Designing a minibinder for a Herpetosiphon head-tail adaptor protein

The site on this Herpetosiphon head-tail adaptor protein mixes nonpolar side chains with histidines and charged groups. A binder must shield the greasy surface from water while giving any polar group it covers a suitable partner.

Target sequence: MMAIDAHFNHRCEVQRAETTQDDYNTDILTWKTHLTDVACRLVIKEERVQRTDDAERAVITTYALMVRAGTDIQHGDRIVNLVIDGVATTGGYRIDQIKPRRAASQRHITCTVEYFHDRS

Starting minibinder, 89 residues: QSIYEKFDELVEILRKYLKDEDDDMLLLFRDFGMEMLEKNNLIVSEKNVKDLKKFMRKFFKENKNKDFDFEDKIDELIDKMIEIAKKLQ

Predicted complex (target, then binder):
């Protein structure tokens, strides 16, 4: 028997921002590890060719991240250290929107995520 | 035309027969179907076709919305996936 969360064969770390203030009352955002070894599945939700006025086309890719029900994630969390097939990936994914569950029987959480590079 | 683009066409066809609550299953169907074909180097052999059909029938049967009669279309859609994979070899 196969349920949707049986396909969550990727692993990731969830980071959550904490806001503190420096000596000048300026907000400092610090990313702390919130969850480790989270079962998930990263999938491409949509790829669109964005029209431009020049000779080139921009390809815009939208991602979804699925996690098991009960996983403590929220808007603004970051997904880092994603492992696919035992191979660590670079960069990360920022949780943009957590899709509302339509029924209490839904055994997973789906969210829209946006890719980001490590260095920025 | 890439296999990914052809699978998107199949996903759009499936969406007409499934309610919105099944979109996540459609995304997983596409993603795992592509993964299975890629891990076999897109080889369309009789064995790989049989294994893909068996997986997809089980996947949709266990996860489809009971309010939607999809059974008559599953075999047709799987055959279209295989046809697309053969064109990309």

All structures and outcomes here are computed predictions about the interface, not measurements. Each step edits the parent sequence, the best design so far, and is compared with it.

Step 1. Q: The starting binder has no reliable placement on the target, so its contacts are unknown. What follows from changing arginine 30 to tryptophan in helix 2 and asparagine 63 to leucine in helix 3? A: The predicted effect is negative. Placement stays uncertain, leaving no contacts to explain why.

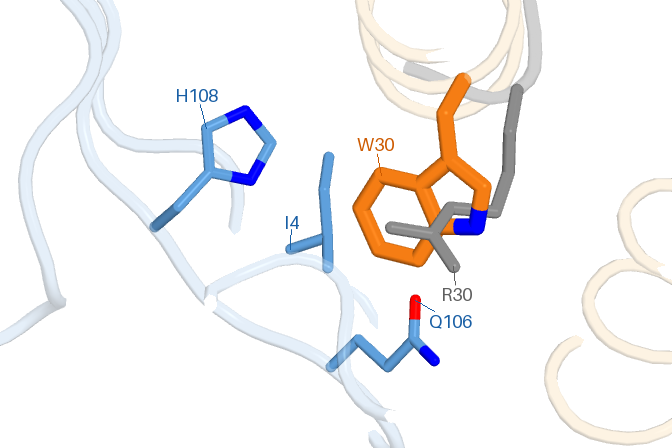
Arginine 30 to tryptophan near target Ile4, Gln106 and His108, with the old binder laid onto the new pose (old side chain gray, new orange, target residues blue). In every panel, a dashed line is a polar contact in that particular model; a bond that most other predictions lack is treated as absent in the text.

Step 2. Q: What about tyrosine 4 to asparagine in helix 1 with phenylalanine 55 to arginine in helix 3? A: The pair is predicted to be tolerated, without gain, and is not kept. Binder Asn4 hydrogen-bonds to target Glu47, while Arg55 finds no consistent partner.

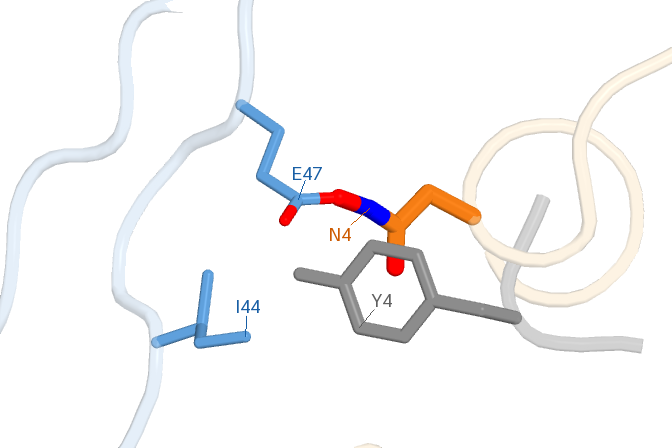
Tyrosine 4 to asparagine, with target Ile44 and Glu47.

Step 3. Q: How does helix 2 take arginine 30 to glutamate with glutamate 35 to asparagine? A: This is a poorer predicted binder. One charge is reversed and another removed, but without a dependable pose the cause is unclear.

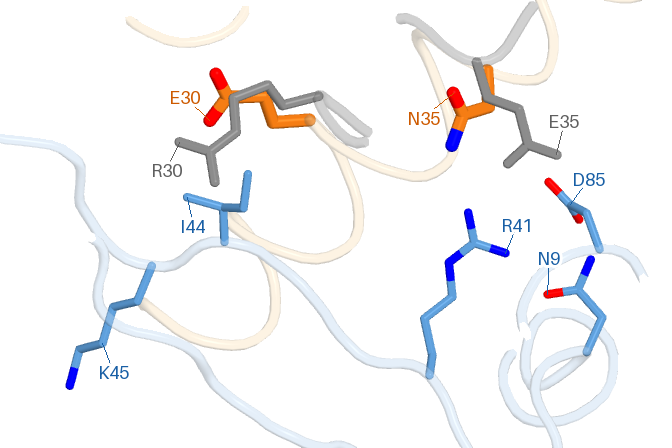
Arginine 30 to glutamate and glutamate 35 to asparagine, near target Asn9, Arg41 and Lys45.

Step 4. Q: What does phenylalanine 32 to tyrosine, also in helix 2, do? A: The predicted effect is neutral. The added hydroxyl leaves the pose unsettled, and the edit is set aside.

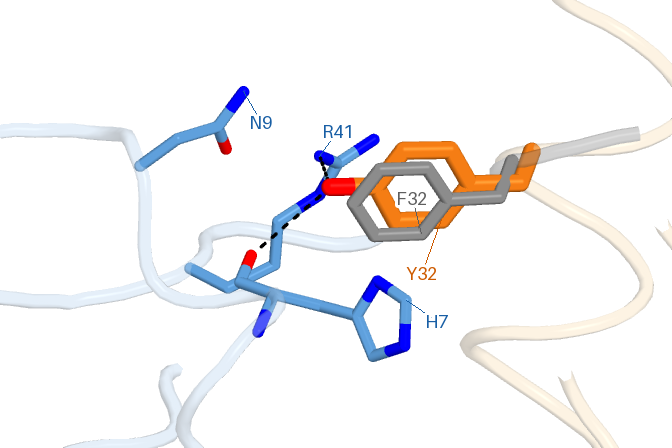
Phenylalanine 32 to tyrosine, with target His7, Asn9 and Arg41.

Step 5. Q: Does aspartate 31 to glutamine, one position earlier, matter? A: There is no clear predicted gain or loss. With this charge removed, the binder still lacks a definite position.

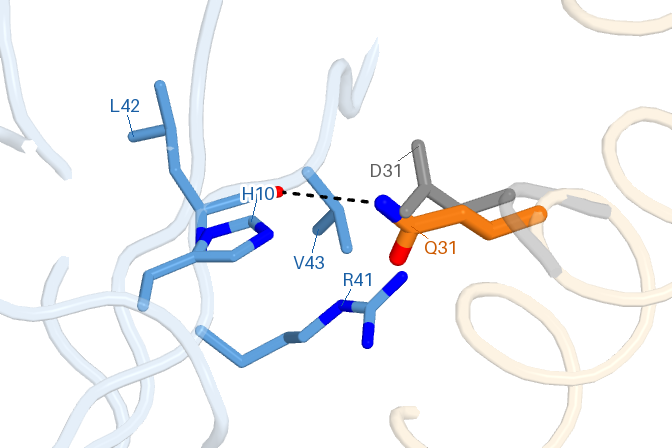
Aspartate 31 to glutamine, near target Arg41 and Val43.

Step 6. Q: What comes of tyrosine 4 to alanine with glutamate 35 to aspartate? A: Shortening both side chains is predicted to make little difference. The pose remains unresolved, and the starting design is still the parent sequence.

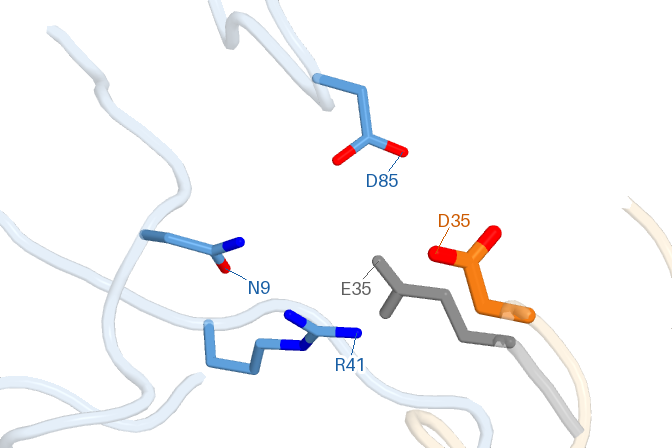
Glutamate 35 to aspartate, with target Asn9, Arg41 and Asp85.

Step 7. Q: What happens when leucine 27 to phenylalanine accompanies phenylalanine 32 to tyrosine in helix 2? A: The predicted gain is large, and both edits enter the parent sequence. In a now credible pose, Phe27 rests against target Val43, Lys45 and Ala64, and Tyr32 against target His7. Since tyrosine alone makes little difference, Phe27 appears decisive, perhaps by covering the nonpolar strand surface, though it may need Tyr32 alongside.

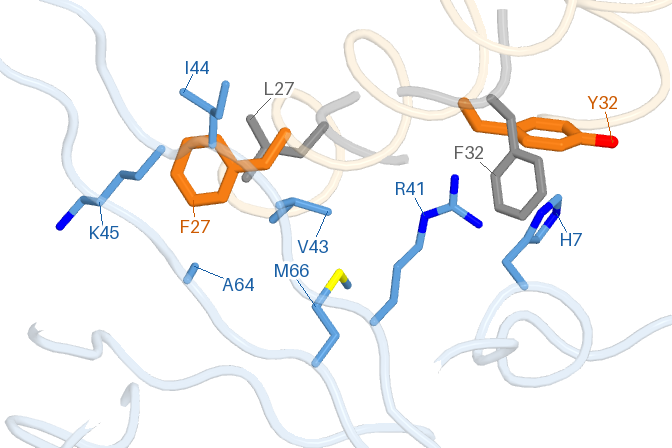
Leucine 27 to phenylalanine and phenylalanine 32 to tyrosine, near target His7, Val43, Lys45 and Ala64.

Step 8. Q: Binder Tyr32 lies against target His7. What is the effect of tyrosine 32 to asparagine? A: It is predicted to be very damaging. Asn32 still touches His7 and hydrogen-bonds to target Arg41, but binder Glu35 nears the like charge of target Asp85, and binder Glu71 loses its packing with target Arg107. A small amide probably cannot replace a broad ring against histidine.

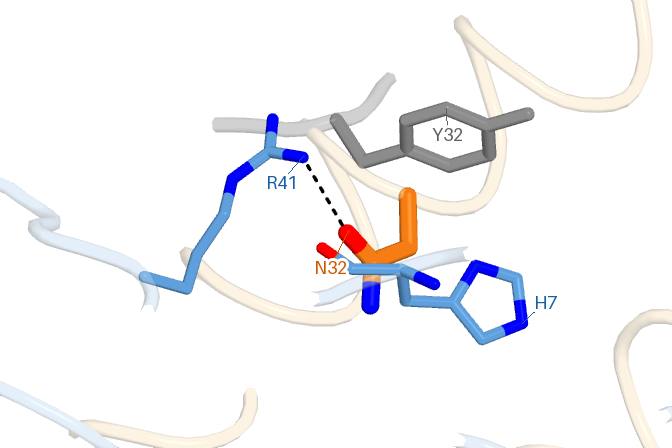
Tyrosine 32 to asparagine, with target His7 and Arg41.

Step 9. Q: In helix 2, Asp23 forms a salt bridge with target Lys99, and Phe27 covers target Val43, Lys45 and Ala64. How do aspartate 23 to glutamate and phenylalanine 27 to leucine fare? A: They bring a predicted loss. The binder shifts, Glu23 merely grazes Lys45, and Leu27 misses Ala64. Either the broken salt bridge or the reduced nonpolar cover could be responsible.

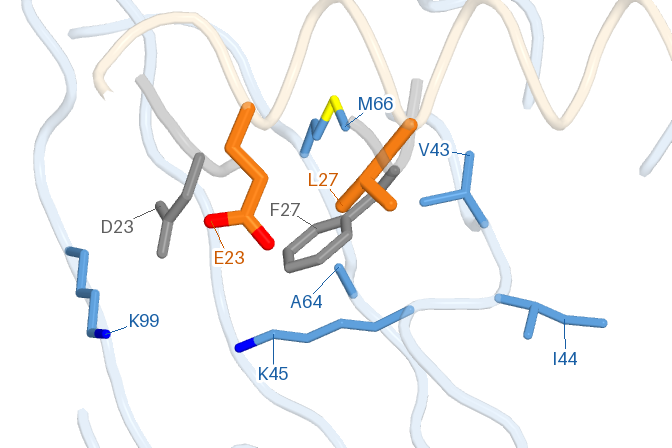
Aspartate 23 to glutamate and phenylalanine 27 to leucine, near target Val43, Lys45, Ala64 and Lys99.

Step 10. Q: Binder Arg30 brushes target Ile44 and Glu47. Glu71, in helix 4, meets target Ile4, pairs with target Arg107 and hydrogen-bonds to target His108. What of arginine 30 to glutamate with glutamate 71 to methionine? A: The predicted effect is strongly negative, and the pose becomes unreliable. Methionine cannot reproduce the acid's polar bonds, a plausible cause, although the charge reversal may contribute.

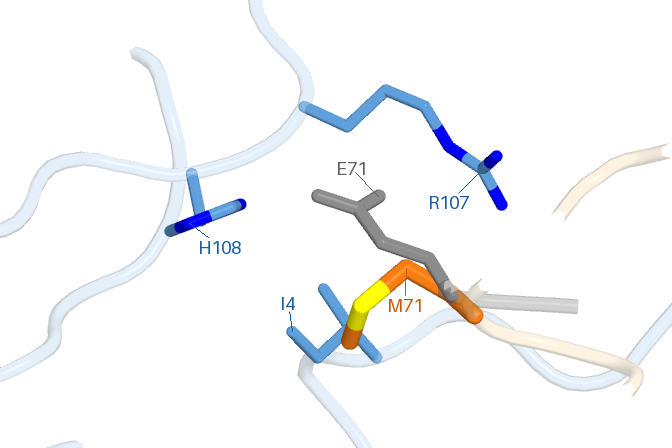
Glutamate 71 to methionine, overlaid on the earlier pose, with target Ile4, Arg107 and His108.

Step 11. Q: Binder Gln1 has no lasting contact. Asp24, in helix 2, forms salt bridges with target Lys99 and Arg101 and hydrogen bonds with target His108 and Thr110. What do glutamine 1 to tyrosine and aspartate 24 to threonine do? A: They give a poorer predicted binder. Tyr1 stays unengaged, while Thr24, in a shifted pose, only packs against target Met66 and Thr110. Losing the carboxylate's network is the likelier cause.

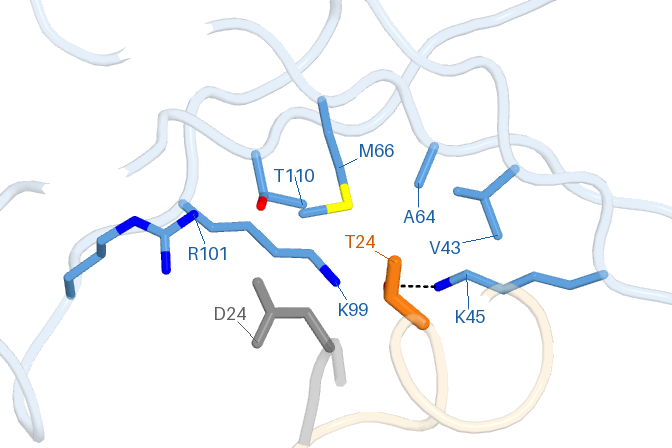
Aspartate 24 to threonine, near target Met66, Lys99, Arg101 and Thr110.

Step 12. Q: Leu28, in helix 2, sits among target Ile4, His7 and Met66. What follows from leucine 28 to phenylalanine? A: The edit is predicted to be advantageous and joins the parent sequence. Phe28 keeps those neighbours and reaches target Arg41, while binder Asp75 gains contact with His7. The ring seems to fill the space better, outweighing the lost salt bridge between binder Asp24 and target Lys99.

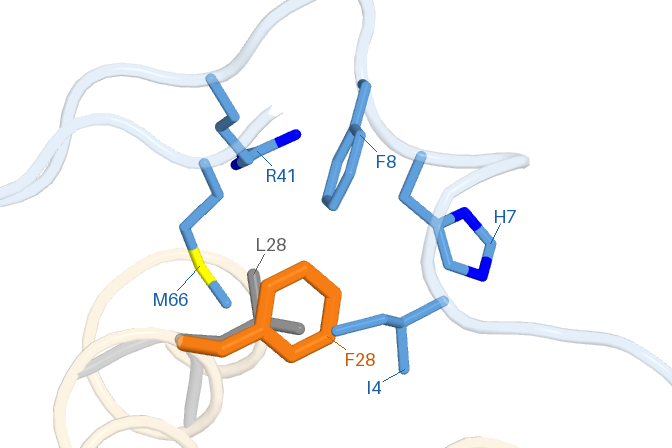
Leucine 28 to phenylalanine, near target Ile4, His7, Arg41 and Met66.

Step 13. Q: Binder Asp24 now bonds with target Arg101, His108 and Thr110. How does aspartate 24 to proline fare? A: A large predicted loss follows, and the binder can no longer be placed with confidence. Proline lacks both the carboxylate and a backbone amide hydrogen, so it probably removes a polar anchor and may disturb the helix.

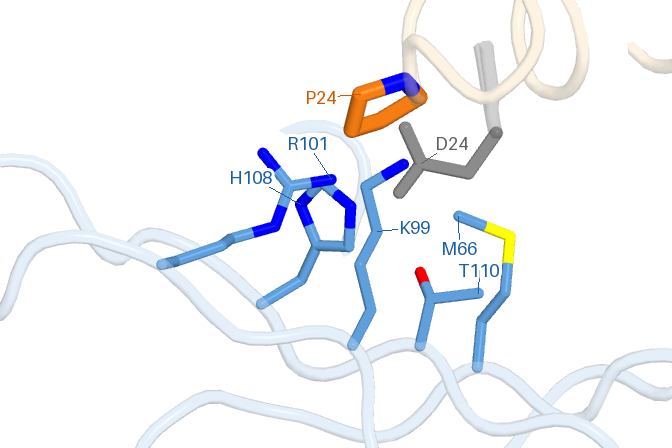
Aspartate 24 to proline, overlaid on the earlier pose, near target Arg101, His108 and Thr110.

Step 14. Q: Binder Phe28 contacts target Ile4, His7, Arg41 and Met66, while Ile74, in helix 4, just reaches Ile4. What about phenylalanine 28 to methionine with isoleucine 74 to tryptophan? A: The result is a far poorer predicted binder. Met28 keeps the same partners and Trp74 presses against target Ile4 and His7, so the contacts do not explain it. Losing a rigid ring or adding too much bulk are both possibilities.

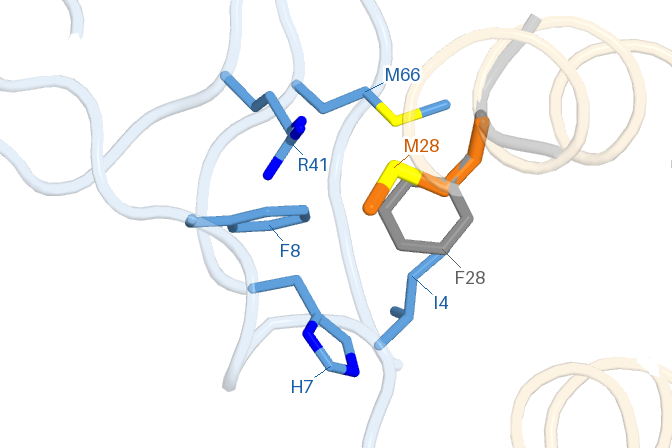
Phenylalanine 28 to methionine, near target Ile4, His7, Arg41 and Met66.

Step 15. Q: Asp75, in helix 4, hydrogen-bonds to target His7. What does aspartate 75 to phenylalanine do? A: Its predicted effect is sharply negative. Phe75 finds no stable contact and the binder moves, losing Asp24's salt bridge to target Arg101 and Phe27's packing against target Val43. The small polar residue may help align the wider interface.

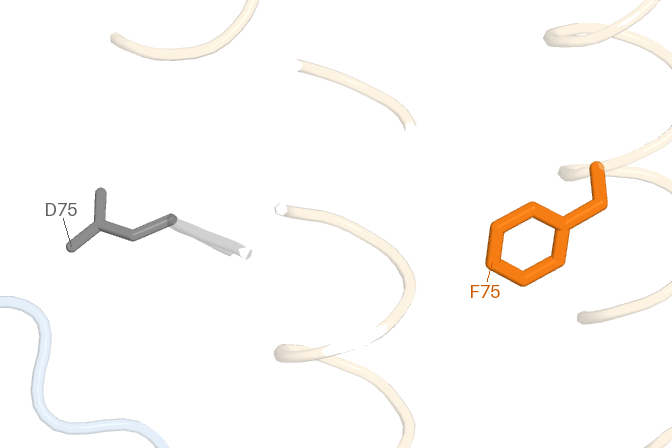
Aspartate 75 to phenylalanine, with the old binder laid onto the new pose and no target residue close enough to draw.

Step 16. Q: Binder Arg30 skims target Ile44 and Glu47, and Tyr32 both packs against and hydrogen-bonds to target His7. What results from arginine 30 to methionine with tyrosine 32 to leucine? A: The pair is predicted to be highly damaging. Met30 has no regular partner, Leu32 touches His7 without the hydrogen bond, and a shifted pose breaks the bonds from binder Glu21 and Asp23 to target Lys99. Step 8 suggests the missing tyrosine matters, but neither edit is isolated here.

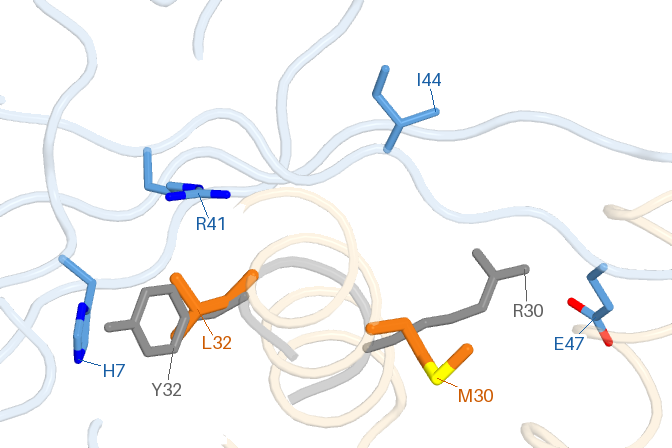
Arginine 30 to methionine and tyrosine 32 to leucine, with target His7, Arg41, Ile44 and Glu47.

Step 17. Q: Binder Glu71 lies against target Ile4 and Arg107 and hydrogen-bonds to target His108. How does glutamate 71 to phenylalanine compare? A: The predicted loss is large. Phe71 meets target His7, Phe8, Met66 and His108, but the binder shifts, and its Asp23 and Asp24 lose their salt bridges to target Lys99 and Arg101 respectively. The new packing apparently comes at the expense of a better polar arrangement.

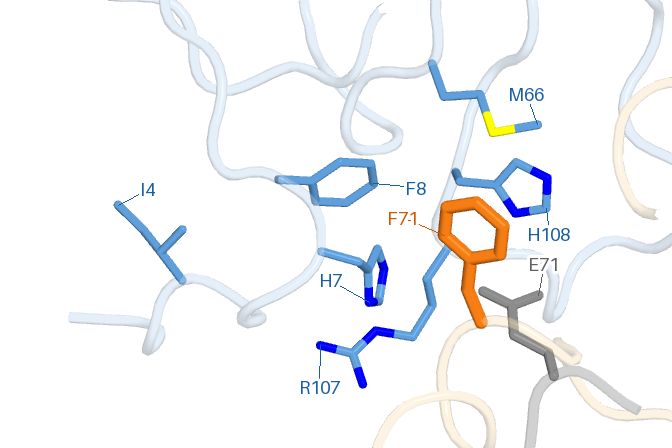
Glutamate 71 to phenylalanine, near target His7, Phe8, Met66, Arg107 and His108.

Step 18. Q: Asp22, in a binder loop, makes glancing contact with target Arg101. What about aspartate 22 to leucine? A: The predicted effect is negative. Leu22 touches Arg101 just as lightly, so contacts offer little explanation, though an acid may suit this basic neighbourhood better.

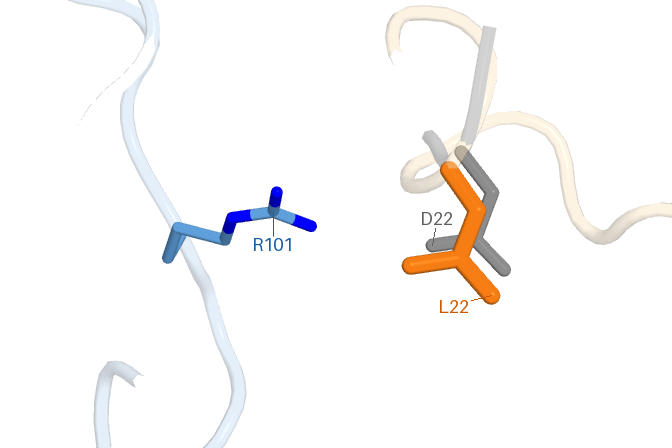
Aspartate 22 to leucine, with target Arg101.

The best design comes from step 12 and is a far better predicted binder than the start, with a confidently modelled interface. It carries leucine 27 to phenylalanine, leucine 28 to phenylalanine and phenylalanine 32 to tyrosine.

Final sequence: QSIYEKFDELVEILRKYLKDEDDDMLFFFRDYGMEMLEKNNLIVSEKNVKDLKKFMRKFFKENKNKDFDFEDKIDELIDKMIEIAKKLQ

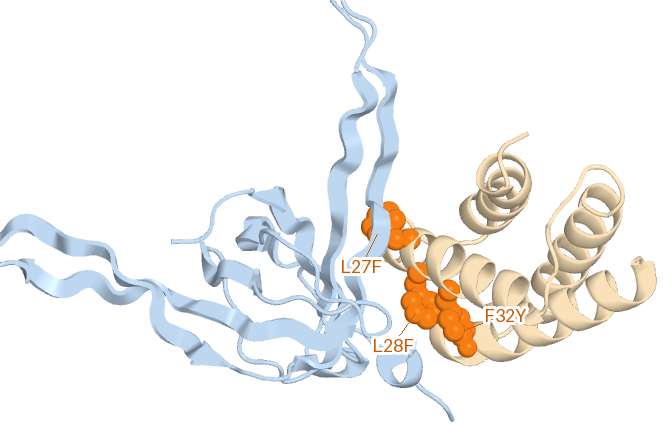
The final complex, with the target pale blue, the binder pale orange and side chains that differ from the start as orange spheres.

The predictions favor an aromatic face on binder helix 2: Phe27 over target Val43, Lys45 and Ala64, Phe28 among target Ile4, His7, Arg41 and Met66, and Tyr32 offering target His7 both a ring and a hydrogen bond.

Around that face they favor acids. Binder Asp24 engages target Arg101, His108 and Thr110, while in helix 4 Glu71 meets target Arg107 and His108, and Asp75 bonds to target His7. Further modelled salt bridges, less directly tested, join binder Asp23 to target Lys99, binder Asp31 and Glu35 to target Arg41, and binder Asp69 and Asp72 to target Arg107.

The predictions argue against trading the central rings for nonaromatic side chains, placing proline or threonine at position 24, or replacing the acids at 22, 71 and 75 with hydrophobic residues. Added bulk appears useful where it extends existing nonpolar packing and leaves most of the surrounding polar bonds in place.